# Substitutions at the interface of a nanobody and a NIPSNAP domain-containing protein

The surface covered by the nanobody is largely helical, mixing hydrophobic and charged side chains beside an acidic loop. It belongs to a bacterial NIPSNAP domain-containing protein, of which the sequence below may be a single domain. All structures and binding outcomes here are computed, not measured in an assay.

Target: MDLSAIVQDIHRLNHQLELFERKYGVMSYTFYESYISGEEPGNDAWVLDFEKWAGLYEVWRDRQQAYEDAVQHIREEQPSLSKVIQAVAA

Starting nanobody: QVQLQESGGGLVQAGGSLRLSCAASGRTFGLDVMGWFRQAPGTEREFVAAINLRNLKTYYADSVKGRFTISIDKAKNTVYLQMNSLKPEDTAVYYCAAVDLDLLYPDDVYWGQGTQVTVSS

Backbone model:
């Protein structure tokens, strides 16, 4: 169970996503909904940013799922938060 | 990190064709998008084309649509720019660019050293 590594990845992803959110003034989920609908960037200068932003958001979603799966596995064996924290520390 | 090596530039007559290559090496595992920019003397570097390595969607500047085609050989981590119907205004240094999703070493954009394309009238 590599829960602490997953949490660290999520924090790194949150930081990277925040940089784009600050730059473009919208939250990542709003951007991503437009991205997956097929909307092309309105400015050629945004192409690389939007591709990176979308890629990071997809990795973020995968890490969120990995976190939920890891916690569920621990809970099946150790059903309290204290035990989950202790298992991660082991 | 990622190193990018362009090749295929040169001198060509207007109306001619040229194919540029960009080979990526180093830590290429997380590469997300690759593309081409160009810069003529006294101008800002401008976008030409890009391809997303995950879904293969392509993007082109309006000035090159229908004339240029970007493609990828993922096994070789090499992107190509096929340039047809070349015009003198296409004269520039062409730079390969790449973006990765590396969480430990998050760089902005990797750039090649550039390859000169000159289109004579």
């Amino acid at each position: 169970m590599d829960l602490s590594a997953i949490v660290q990845d999520i924090h790194r992803l949150n930081h990277q996503l925040e940089l784009f959110e600050r730059k473009y003034g919208v939250m990542s989920y709003t951007f991503y909904e437009s991205y997956i609908s097929g909307e092309e960037p309105g400015n050629d200068a945004w192409v690389l940013d939007f591709e990176k932003w979308a890629g990071l958001y997809e990795v973020w979603r995968d890490r969120q799922q990995a976190y939920e799966d890891a916690v569920q596995h621990i809970r099946e064996e150790q059903p309290s938060l204290s035990k989950v924290i202790q298992a991660v520390a082991a | 990190q990622v190193q990018l090596q362009e090749s295929g530039g040169g001198l060509v007559q207007a109306g001619g064709s040229l194919r540029l290559s960009c080979a990526a090496s180093g830590r290429t595992f997380g590469l997300d998008v690759m593309g081409w920019f160009r810069q003529a003397p006294g101008t800002e570097r401008e976008f030409v084309a890009a391809i997303n390595l995950r879904n293969l969607k392509t993007y082109y500047a309006d000035s090159v649509k229908g004339r240029f085609t970007i493609s990828i050989d993922k096994a070789k981590n090499t992107v190509y720019l096929q340039m047809n119907s070349l015009k003198p205004e296409d004269t520039a240094v062409y730079y390969c660019a790449a973006v990765d999703l590396d969480l430990l070493y998050p760089d902005d954009v990797y750039w090649g050293q550039g390859t000169q394309v000159t289109v004579s009238s």

Numbering is sequential along each chain, not an antibody scheme. Target residues are labelled as such, and all others belong to the nanobody, whose binding loops are CDR1, CDR2 and CDR3. Each variant is made from, and compared with, the parent sequence, meaning the best design up to that point.

## CDR3 and the target helices

With V109M, predicted binding deteriorates relative to the parent sequence. V109, at the end of CDR3, rests against target L48, and methionine keeps the same partner. The contacts do not explain the loss, although a longer, more flexible side chain may fit less snugly. Valine is retained.

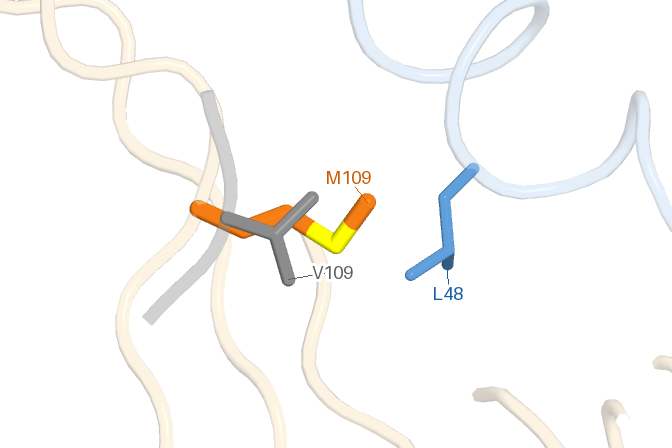
V109M is shown with the old side chain in gray, the new one in orange and target L48 in blue. In every panel, a dashed line is a polar contact in that particular model; a bond that most other predictions lack is treated as absent in the text.

R54L+Y59E+L101I+D108K appears highly detrimental to predicted binding and is discarded. In the parent sequence, CDR2 residue R54 forms a salt bridge with target E58, Y59 hydrogen bonds to target E51, and L101 lies against target K52, G55 and L56. The variant cannot be placed reliably, so its contacts are unknown. Repulsion between E59 and target E51 is one possible cause.

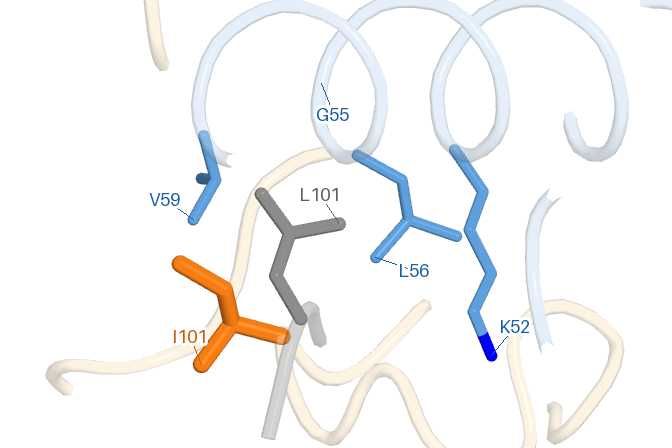
L101I is shown near target K52, G55, L56 and V59, with the variant superimposed on the parent pose.

One would expect the L104P variant to bind about as tightly as the parent sequence. In CDR3, L104 leans on target R12, whereas proline only grazes target Q16 and L19. L103 leaves target D9, R12 and L13, but backbone hydrogen bonds now link L101 and L103 to target Q16, and L103 to target K52. These gains and losses may cancel, and the parent sequence stands.

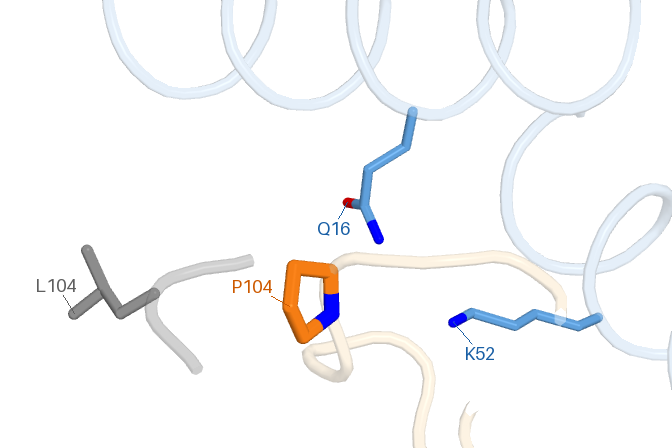
L104P is shown near target Q16 and K52, with the old binder superimposed on the new pose.

## CDR1 beside target E51

In the V33T variant, the modelled interaction is strengthened. Threonine keeps valine's branched shape and its contacts with target L48 and E51, while adding a hydroxyl that may better suit the nearby carboxylate. D100 gains a backbone hydrogen bond to target K52, although D32 now sits near the like charge of target E51. V33T is carried forward.

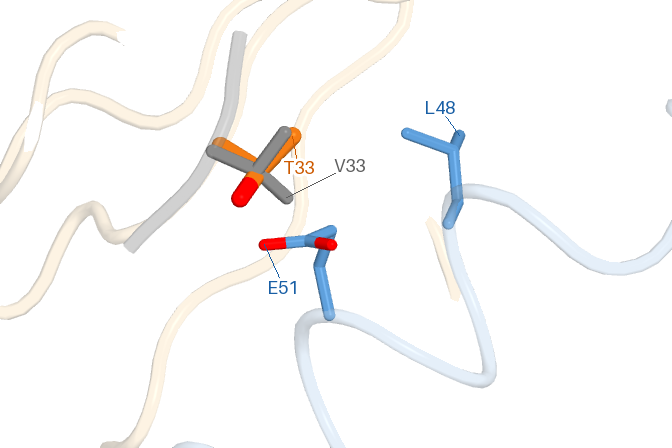
V33T is shown beside target L48 and E51.

## The middle of CDR3 and its neighbors

Y105L is predicted to reduce affinity sharply and is not adopted at this stage. Neither residue makes a lasting target contact, yet the variant loses the D100 backbone bond to target K52, along with the packing of L104 against target R12 and P106 against target Q16. This suggests an indirect effect through the shape of CDR3.

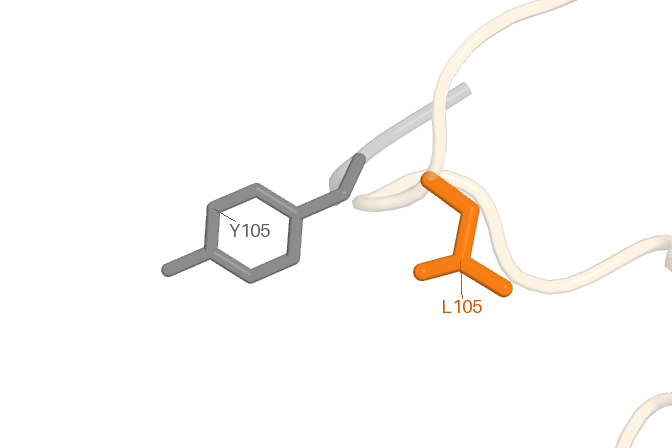
Y105L is shown with no target residue close enough to be drawn.

With L101Y+L103S+L104H+P106I, computed binding deteriorates greatly. The original residues form a nonpolar stretch of CDR3 that reaches from target D9, R12, L13 and Q16 across to target K52, G55 and L56. No dependable complex emerges for the variant. Losing both the leucines and the proline's backbone restraint may disrupt this stretch, and the parent sequence is kept.

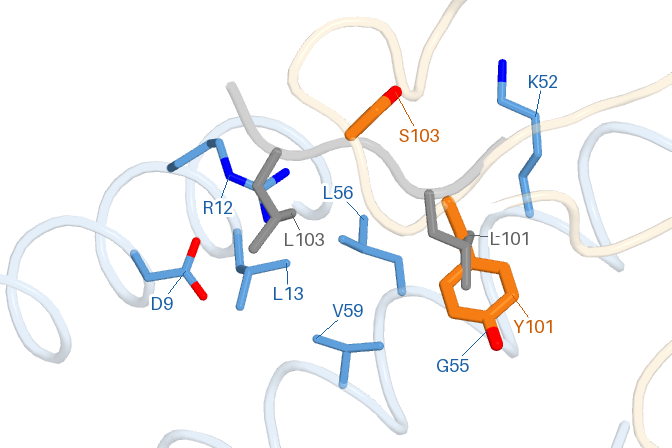
L101Y and L103S are shown with target D9, R12, L13, K52, G55, L56 and V59.

K57Y+Y59S+D102P+L103G appears strongly detrimental to modelled binding and is dropped. K57 and D102 have little or no target contact beforehand, but Y59 covers target P41, V47 and E51, and L103 meets target D9, R12 and L13. Serine and glycine would remove much of that surface, although the variant's uncertain placement leaves the cause unresolved.

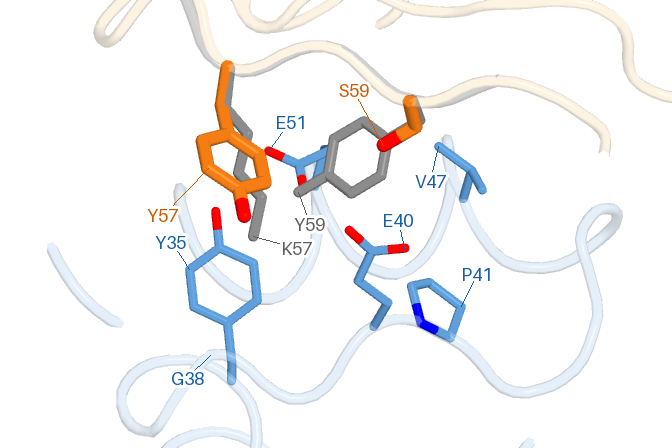
Y59S and K57Y are overlaid on the parent pose near target Y35, G38, E40, P41, V47 and E51.

The T33V+L103Q+L104P variant would be expected to bind more weakly than the parent sequence. Q103 trades leucine's packing for backbone hydrogen bonds to target Q16 and K52, P104 gives up target R12, and P106 moves from target Q16 to target L19. The D100 backbone bond to target K52 disappears. Reversing the favorable V33T plausibly contributes, and none of these substitutions is kept.

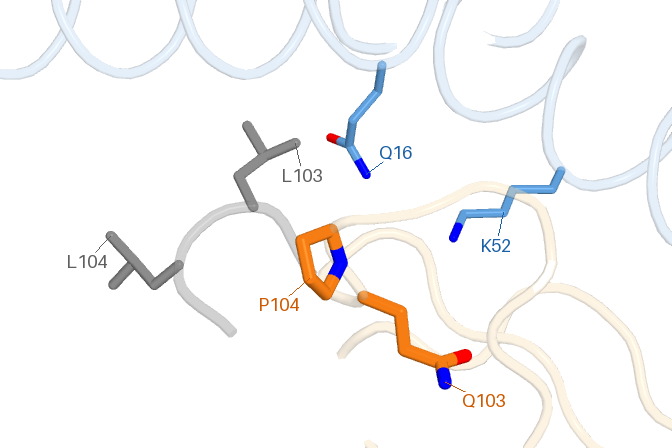
L103Q and L104P are shown near target Q16 and K52, with the old binder aligned to the new pose.

In the R54E+A97T+V99Y+L104P variant, the predicted interaction is greatly weakened. No reliable bound structure is available, but R54E would turn a salt bridge with target E58 into a pairing of like charges. Tyrosine may also crowd the site where V99, near the base of CDR3, meets target K52. The parent sequence is unchanged.

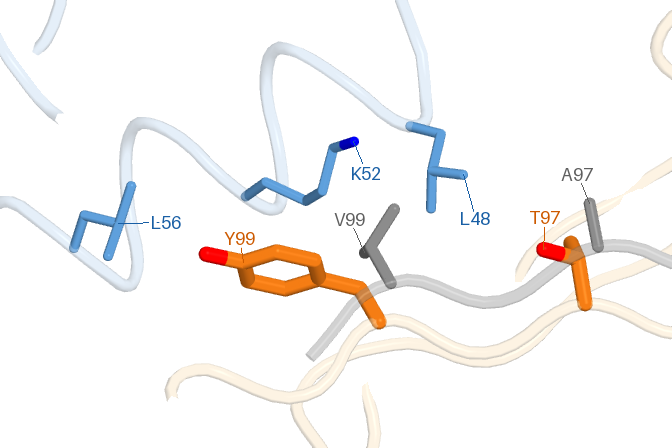
V99Y and A97T are shown with target L48, K52 and L56.

## CDR1, CDR2 and the target loop

D32N+K57R+Y105L is predicted to enhance affinity. N32 replaces a like-charge approach to target E51 with a hydrogen bond to that residue's backbone. Where K57 has no stable partner, R57 lies against target G38 and hydrogen bonds to the backbone of target Y35, G38 and E39, a role suited to arginine's broad, donor-rich guanidinium group. T33 also gains a hydrogen bond to target E51, and D108 a salt bridge with target K52.

L105 remains off the target, and the contacts lost with Y105L alone are lost again. The benefit therefore probably comes from D32N, K57R or both. All three substitutions enter the parent sequence.

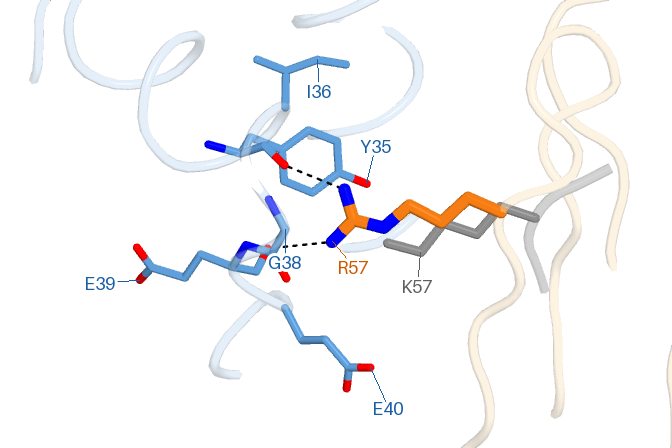
K57R is shown beside target Y35, I36, G38, E39 and E40.

With T33Y+R57I+D100F+L103I, predicted binding deteriorates severely, and the variant is set aside. Its position on the target is unresolved. Isoleucine cannot reproduce the side-chain hydrogen bonds of R57, and tyrosine may be too large to replace T33 beside target E51, but neither effect is separated from the CDR3 substitutions.

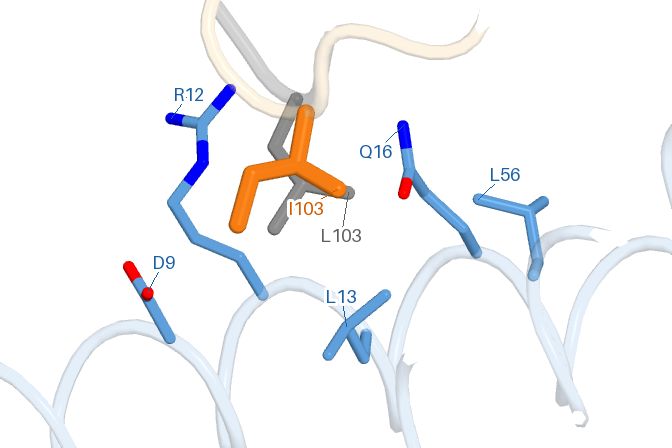
L103I is shown with target D9, R12, L13, Q16 and L56.

N52L+R57I+A97L+L101D appears very damaging to computed binding and is not retained. The CDR2 substitutions remove the groups through which N52 bonds to target E51 and R57 to the target backbone. L101D puts a charge where leucine lies against target K52, G55 and L56. Any of these could matter, since the variant yields no trustworthy complex to distinguish them.

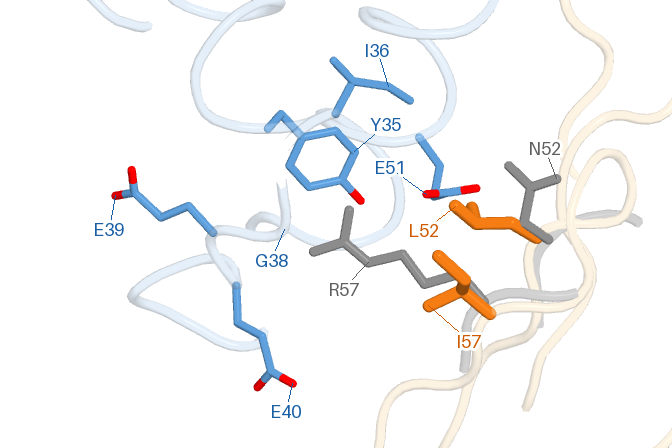
R57I and N52L are overlaid on the parent pose near target Y35, G38, E39, E40 and E51.

One would expect T33Y+R57F+V99H to bind far more weakly than the parent sequence. Y33 touches target L48 and E51 but lacks threonine's hydrogen bond, F57 lets go of the target loop, and H99 keeps target K52 while losing target L48. Framework residue F47 also leaves target D44, which now has both a backbone hydrogen bond and a like-charge approach to D62. The rings seem poor replacements collectively, and the variant is discarded.

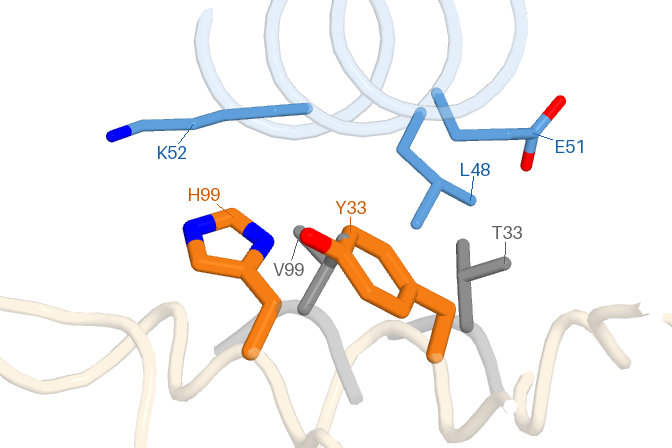
T33Y and V99H are shown with target L48, E51 and K52.

In the R57G variant, the modelled interaction is greatly weakened. Glycine loses the hydrogen bonds to the backbone of target Y35, G38 and E39, as well as the packing against target G38. This single substitution supports a major role for the arginine side chain, although glycine may also loosen CDR2. R57 stays.

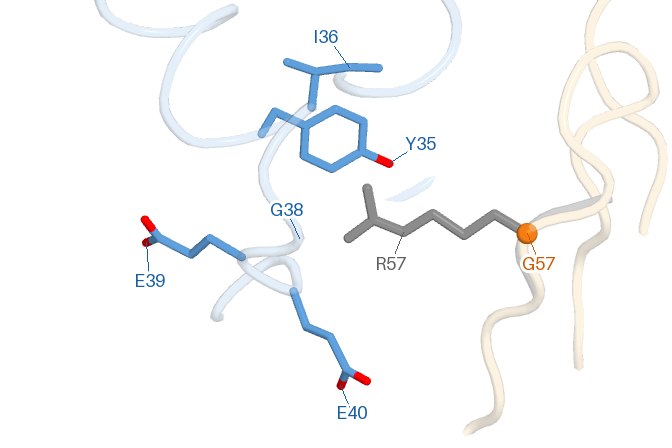
R57G is shown beside target Y35, I36, G38, E39 and E40.

R57N+D100N+L103E+V109I is predicted to reduce affinity by a wide margin and is not adopted. N57 makes no lasting contact, suggesting that a hydrogen bond donor here also needs reach. E103 exchanges packing against target R12 and L13 for a like-charge approach to target D9. N100 loses a marginal contact with target K52, while I109 still meets target L48.

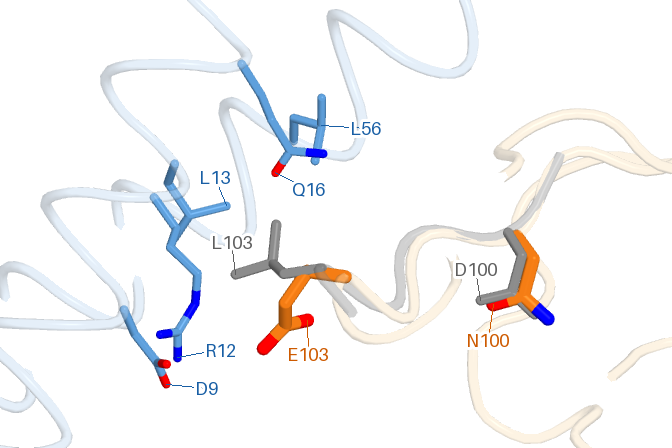
L103E and D100N are shown with target D9, R12, L13, Q16 and L56.

## The surface around target E51 and K52

With N32D+L101A+L103I, computed binding deteriorates steeply. D32 restores the like charge beside target E51, and the shorter A101 keeps target G55 and L56 but no longer reaches target K52. I103 meets target D9 and L13, while D108 loses its packing and salt bridge with target K52. Repulsion and a looser hold on that lysine may both contribute, and the parent sequence stands.

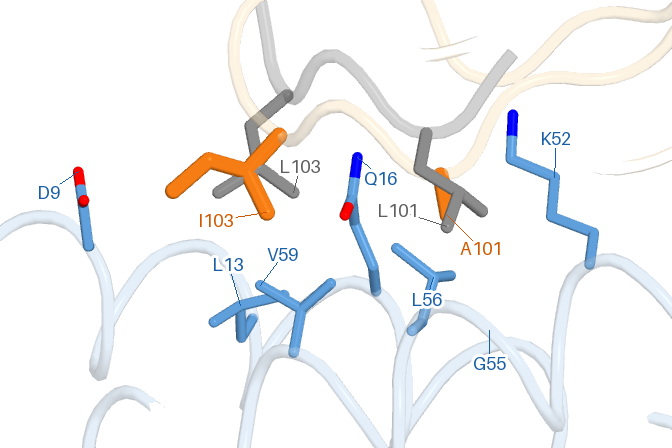
L103I and L101A are shown with target D9, L13, Q16, K52, G55, L56 and V59.

Y59F+L101M+D107Y appears detrimental to predicted binding. F59 preserves the ring's packing but, lacking a hydroxyl, loses hydrogen bonds to target Y35 and E51. M101 keeps leucine's partners, and Y107 adds packing against target F20 and K52 plus a hydrogen bond to target D49. The missing hydroxyl may outweigh these additions, though it is not tested alone. The variant is dropped.

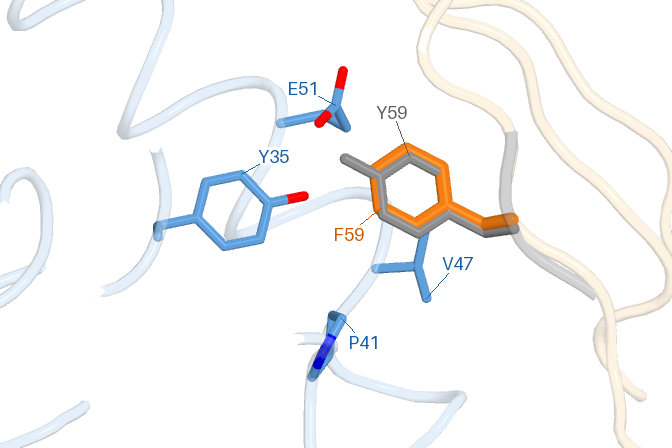
Y59F is shown with target Y35, P41, V47 and E51.

One would expect the L31I+R54K+L104P+D108Y variant to bind more tightly than the parent sequence. D108 pairs with target K52 but also lies near the negative charge of target D49. Y108 gives up the salt bridge, rests against target L48, D49 and K52, and hydrogen bonds to both the side chain and backbone of target D49. D100, L101 and L103 gain backbone hydrogen bonds to target K52, while L103 leaves target L13.

I31 has no stable target contact, K54 only brushes target E58, and P104 only brushes target Q16. The contacts point toward D108Y, perhaps helped by proline shaping the loop, but no variant isolates it. All four substitutions are carried forward.

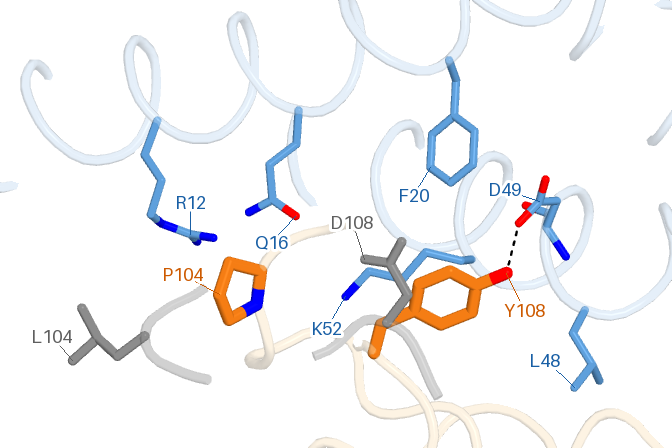
D108Y and L104P are shown with target R12, Q16, F20, L48, D49 and K52.

## The whole interface

The best design overall carries L31I+D32N+V33T+R54K+K57R+L104P+Y105L+D108Y. It is predicted to bind far better than the starting nanobody, and its interface is modelled with confidence.

Final nanobody: QVQLQESGGGLVQAGGSLRLSCAASGRTFGINTMGWFRQAPGTEREFVAAINLKNLRTYYADSVKGRFTISIDKAKNTVYLQMNSLKPEDTAVYYCAAVDLDLPLPDYVYWGQGTQVTVSS

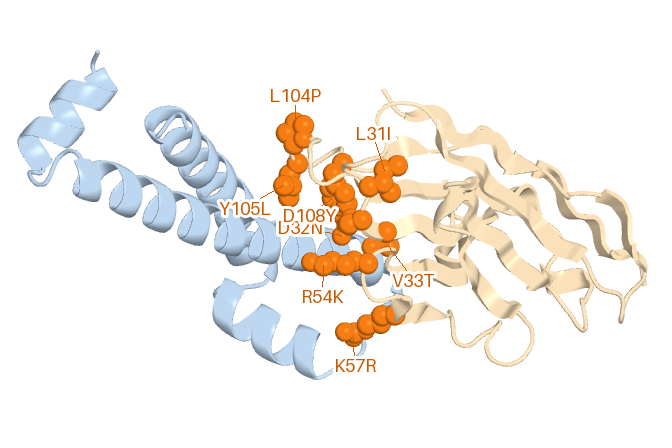
The final complex is shown with the target in pale blue, the binder in pale orange and the side chains that differ from the start as orange spheres.

The predictions favor neutral hydrogen bond donors around target E51, supplied by N32, T33, N52 and Y59, and a long donor, R57, reaching the backbone around target G38. Single substitutions support T33 and R57 most directly. Framework residue K65 adds a salt bridge with target E40.

They also favor hydrophobic cover: F37, V99 and V109 against target L48, F47 against target V47, L101 against target K52 and G55, and, in the final complex, L105 against target L19 and F20. Target K52 is held by the CDR3 backbone, while Y108 offers a ring for packing and a hydrogen bonding partner for target D49.

The predictions disfavor acidic side chains near target E51, D49 or D9, loss of the arginine at binder position 57 or the hydroxyl at 59, bulky rings at 33 and 99, and methionine at 109. Apart from those at 57 and 109, these cautions are inferred from combined substitutions and are correspondingly less certain.